# Editing a helical minibinder against RuvC

A phenylalanine on one helix of RuvC, the crossover junction endodeoxyribonuclease, offers a binder a flat aromatic surface. Nearby lie a methionine, a leucine, an arginine and a short loop, with a pair of strands to one side.

Target sequence: MSTPIRILGIDPGLRHTGWGVIEQSGARLVHIAHGVIDPPTDLSMAERLGHIFEAVGELARHHAPHAAGVEETLVNANPRSALKLGQARGAAMAALAMAGVSVAEFAPRQIKLSVVGTGTADKDQVKFMVQRLLPRAGEMKLDAADALACAICAAHHLPLQMKRGAA

Starting binder, 75 residues: MSDAEVDAFFAREAEIQGQFYEGLDDESERAELGRLVDAEFERLRAEGKSALEIRQALRDVTYLFLKELDRRRAQ

Every structure and binding outcome here comes from computation, not from experiment.

The binder's helix 1 lies along target A27, R28 and L29 and reaches L133, while its helix 3 runs from target L113 to F128 and R132. Each mutant is compared with the parent sequence, meaning the best design so far. Edits always refer to the binder.

## R12A and K67R

Together, R12A and K67R are expected to enhance affinity greatly. In helix 1, R12 rests against target A27 and H156 and hydrogen bonds to the backbone of A155 and H156, whereas alanine only grazes A27. In helix 3, position 67 lies on target F128 as either lysine or arginine.

Binder R55 now reaches target H156, and binder Y63 meets target V116. Removing a long side chain may let helix 3 settle closer, or arginine may suit the aromatic ring better; the two edits cannot be separated. Both enter the parent sequence.

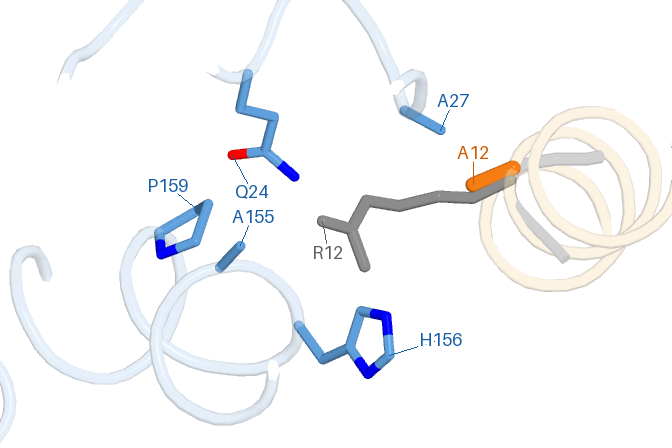
R12A near target A27, A155 and H156, with the old side chain gray, the new one orange and target residues blue. Throughout, dashed lines are the polar contacts of just the one model drawn; the discussion ignores those that don't recur across predictions.

## L52A

With L52A, predicted affinity falls sharply. Neither leucine nor alanine at this helix 3 position makes steady contact with the target, so the contacts do not explain the loss. Leucine may help hold the binder's own helices together. L52 stays.

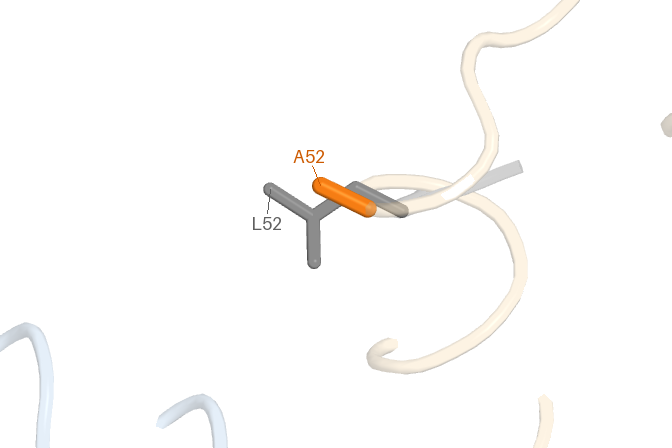
L52A, with no target residue close enough to be drawn.

## D60R

D60R is predicted to be advantageous. This helix 3 residue forms a backbone-to-backbone hydrogen bond with target V116 both before and after the edit, and arginine also lies against target G117. Glycine leaves the backbone exposed, so a longer side chain can plausibly cover surface that aspartate misses. Losing the negative charge may also help. R60 joins the parent sequence.

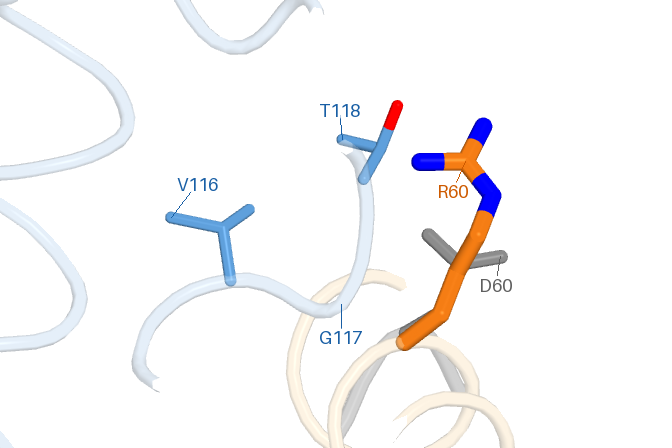
D60R beside target V116, G117 and T118.

## R60S, T62Y and Y63T

The combination of R60S, T62Y and Y63T in helix 3 is predicted to be severely damaging. In the parent sequence, R60 covers target G117, T62 brushes M129, and Y63 sits among V116, Q125, F128 and M129. The mutant cannot be placed on the target with confidence, so its contacts are unknown. Shrinking two contact residues while enlarging a marginal one could spoil the fit in several ways. None of the edits is kept.

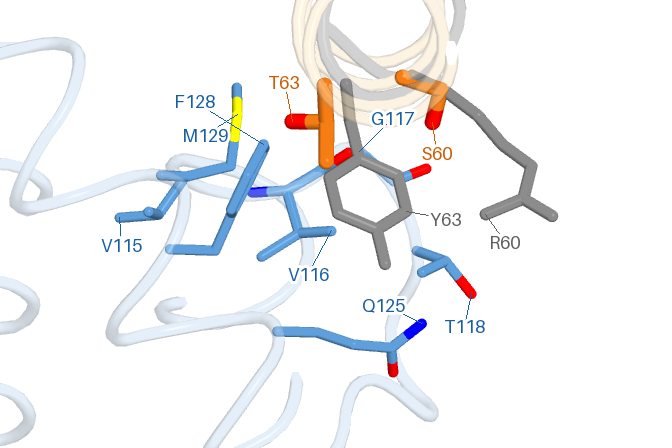
Y63T and R60S laid onto the parent's pose, near target V116, G117, Q125, F128 and M129.

## Q56K

Q56K is expected to reduce affinity substantially. Glutamine and lysine both rest on target L113 from helix 3, so the contacts offer no explanation. One possibility is that a positive charge is unwelcome here, close to the binder's own R55, R59 and R60. The parent sequence retains Q56.

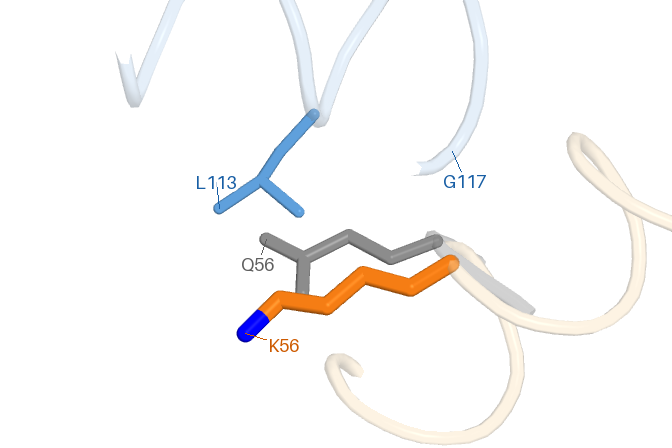
Q56K next to target L113 and G117.

## Y63V

Predicted affinity falls steeply with Y63V. Tyrosine fits against target V116, Q125, F128 and M129 and hydrogen bonds to Q125. Valine keeps the hydrophobic partners but loses Q125 entirely. Binder R59 also gives up its hydrogen bond to the backbone of target S114 and its contact with M129.

A short, branched side chain probably cannot fill the space of a ring, and the disturbance seems to spread to the preceding helical turn. Y63 stays.

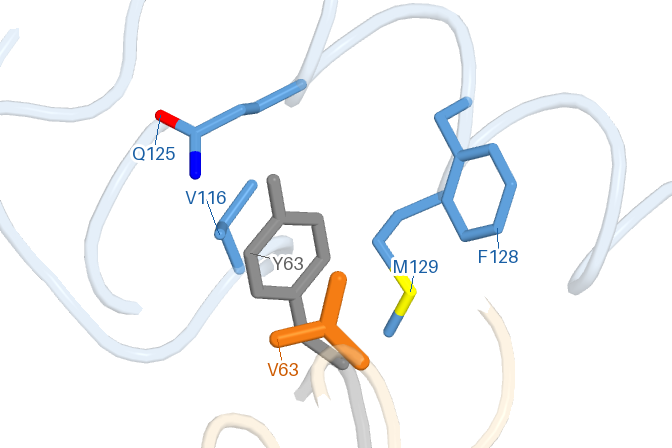
Y63V among target V116, Q125, F128 and M129.

## E15Q, R60W and Y63F

E15Q, R60W and Y63F are predicted to be tolerated as a set, with no clear change in affinity. In helix 1, Q15 touches target A27 and bonds to its backbone just as glutamate does. W60 keeps the backbone bond and spreads over target V116, G117 and T118. F63 preserves the tyrosine's packing but cannot hydrogen bond to Q125.

Set beside Y63V, this suggests that the ring matters more than the hydroxyl, although the extra contacts of W60 could mask a loss. The parent sequence is unchanged.

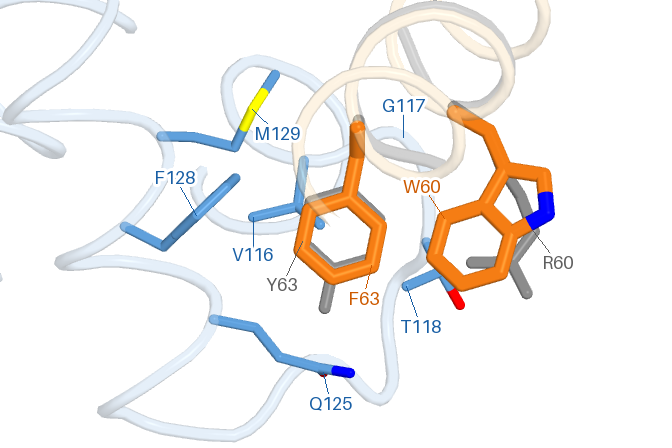
Y63F and R60W against target V116, G117, T118, Q125, F128 and M129.

## Q19F, F20Y and R67K

Q19F, F20Y and R67K together are expected to reduce affinity drastically. In the parent sequence, Q19 of helix 1 lies along target R28 and L29 and hydrogen bonds to the L29 backbone. F20 nestles against target M129, R132 and L133, and R67 lies on F128.

No reliable binding position emerges for the mutant. Phenylalanine cannot supply the side-chain hydrogen bond of Q19, and a hydroxyl at position 20 may be awkward to bury, but no single edit can be blamed. All three are discarded.

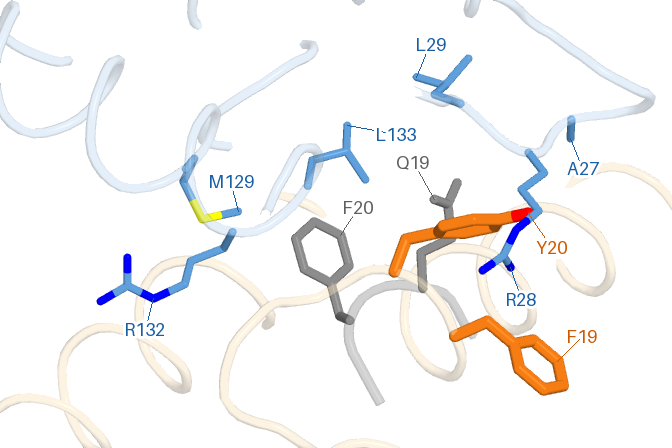
Q19F and F20Y laid onto the parent's pose, near target R28, L29, M129, R132 and L133.

## R60K

R60K leaves predicted affinity essentially level. Like arginine, lysine keeps the backbone bond to target V116 and lies against G117. The position apparently has no special need for arginine's guanidinium group. With nothing gained, R60 remains in the parent sequence.

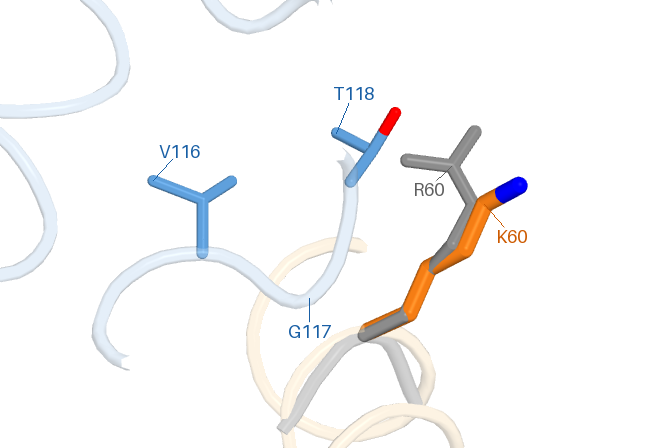
R60K beside target V116, G117 and T118.

## I16A, F20R and R60K

Combining I16A, F20R and R60K is predicted to be highly damaging. In helix 1, I16 touches target A27, while alanine finds no steady partner. R20 leaves the phenylalanine's place against target M129 and L133 and only skims R132 and P135. K60 still meets G117 but loses the backbone bond to V116.

The binder shifts as a whole: its Y21 and R59 move onto target L133, and its E22 trades a salt bridge with target R28 for contact with R132. Since R60K alone is tolerated, the loss of hydrophobic bulk from helix 1 is the likelier cause. The mutant is dropped.

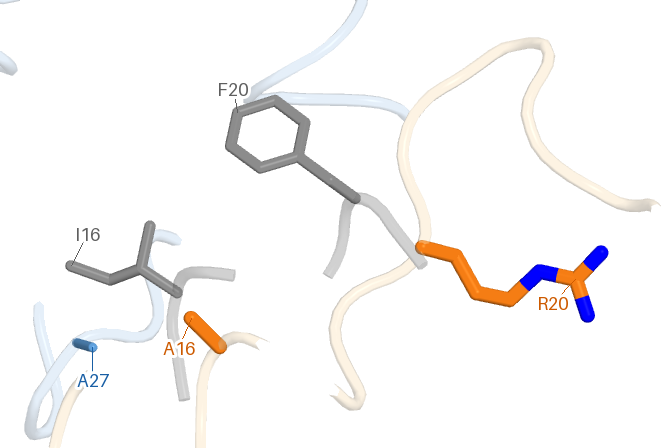
F20R and I16A with target A27, the old binder laid onto the new pose.

## M1R and E22F

With M1R and E22F, predicted affinity falls a long way. M1, at the binder's N terminus, hardly reaches target L160, and arginine there has no steady contact. F22 in helix 1 still lies against target R28 but cannot form glutamate's salt bridge. That lost charge pair is the more plausible cause, though neither edit is tested alone. Neither is carried forward.

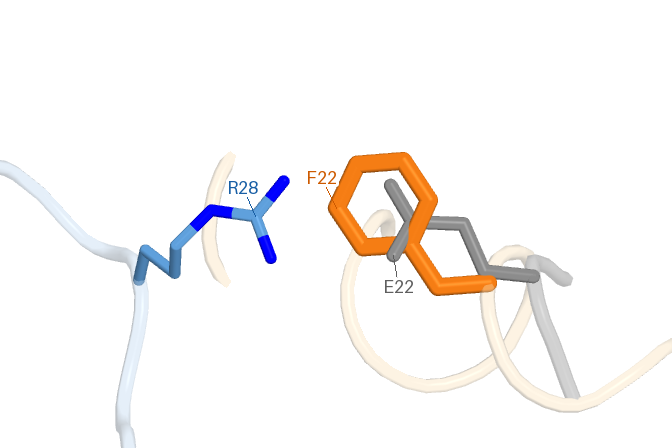
E22F next to target R28.

## F20L, Y63T and R67I

F20L, Y63T and R67I are jointly expected to reduce affinity severely. The parent's F20 and Y63 both press on target M129, while Y63 and R67 share F128. The mutant's placement is too uncertain to yield contacts. Removing both rings probably leaves this hydrophobic patch underfilled, in keeping with Y63V. The parent sequence stands.

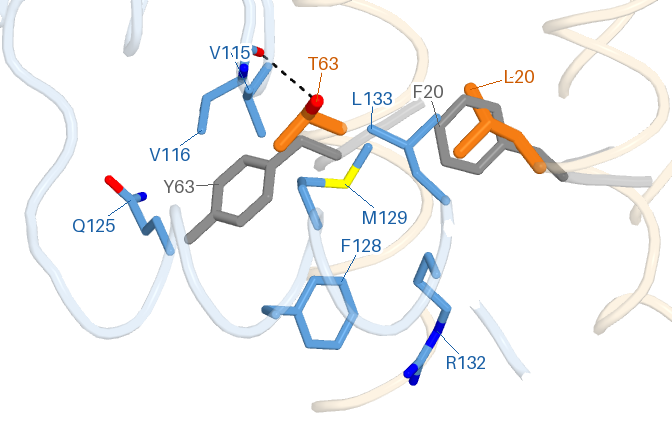
Y63T and F20L near target V116, Q125, F128, M129, R132 and L133.

## R55Q, R60Y and D70A

Predicted affinity rises with R55Q, R60Y and D70A, all in helix 3. R55 hydrogen bonds to the backbone of target H156, whereas glutamine merely brushes S114. Y60 keeps the backbone bond to V116 and extends across G117 to T118. A70 stays against target F128 but loses aspartate's salt bridge with R132.

Polar contacts must repay the cost of shedding water, and those lost here may contribute little. Alanine also favors a helix more than aspartate does. This mutant alone cannot show which edit helps, and all three enter the parent sequence.

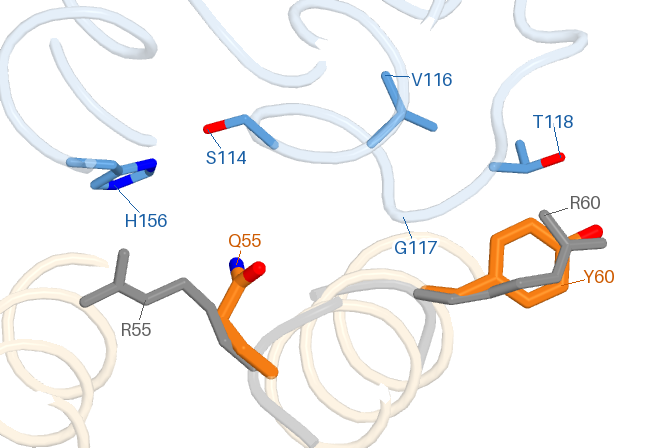
R60Y and R55Q with target S114, V116, G117, T118 and H156.

## Y60R

The reversal Y60R is predicted to be tolerated, leaving affinity about the same. Arginine still lies on target G117, although the T118 contact and the backbone bond to V116 disappear. The preceding gain therefore probably owes more to R55Q, D70A or both than to the tyrosine. Y60 is retained.

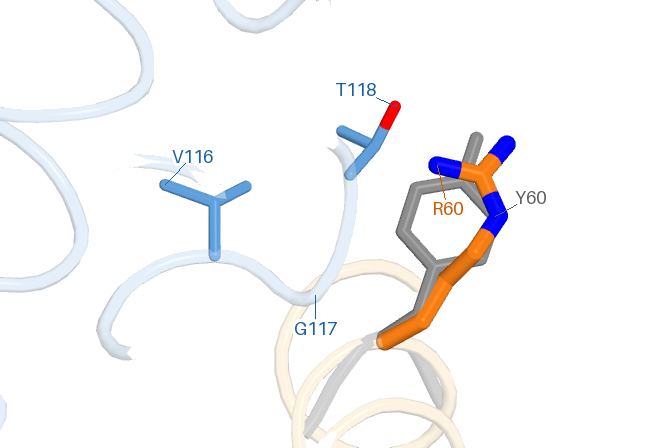
Y60R beside target V116, G117 and T118.

## E5H, I16F and R67Y

E5H, I16F and R67Y are predicted to be damaging in combination. In helix 1, histidine loses the faint contact of E5 with target L160. I16 now sits against target L133 and H156, and phenylalanine adds L29 to these. Y67 lies on F128, as arginine does.

Binder E15 gains a hydrogen bond to the backbone of target A27, and binder R59 gains one to H156, but R59 pulls away from V115, V116 and G117. The larger residue at position 16 may displace it, though that edit is not isolated. The mutant is set aside.

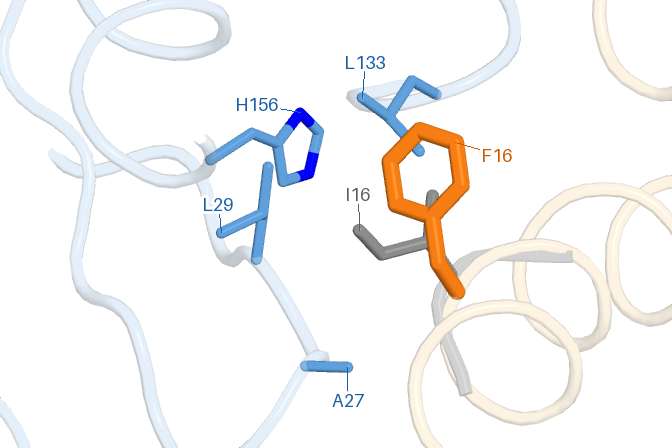
I16F among target A27, L29, L133 and H156.

## What the predictions favor against RuvC

The best design carries R12A, R55Q, D60Y, K67R and D70A. Its modelled interface is confident, and its predicted affinity is far above that of the starting binder.

Final sequence: MSDAEVDAFFAAEAEIQGQFYEGLDDESERAELGRLVDAEFERLRAEGKSALEIQQALRYVTYLFLRELARRRAQ

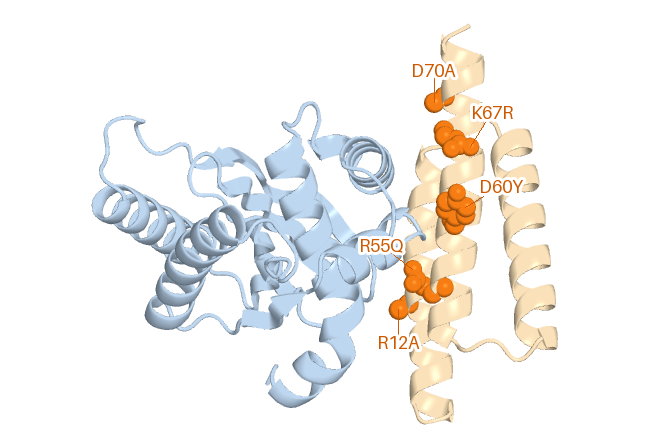
The final complex, with the target pale blue, the binder pale orange and side chains that differ from the start as orange spheres.

The predictions favor aromatic rings at binder positions 20 and 63, covering the target patch of V116, F128, M129 and L133. The evidence is most direct at 63, where valine fares poorly and phenylalanine is tolerated alongside other edits. Binder I16, L66 and R67 pack around this core.

At its edges, the favored designs keep Q19 and R59 bonded to the target backbone at L29 and S114, E22 paired with target R28, and neutral Q56 on target L113. Position 60 accepts a range of long or aromatic side chains over target G117, with arginine preferred to aspartate. Alanine at 12 and 70 and glutamine at 55 belong to advantageous combinations, so some polar contacts appear expendable.

The edits to avoid are a small residue at 63, lysine at 56 and alanine at 52, even though L52 has no steady target contact. On evidence from combined edits only, the predictions also disfavor replacing I16, Q19, F20 or E22.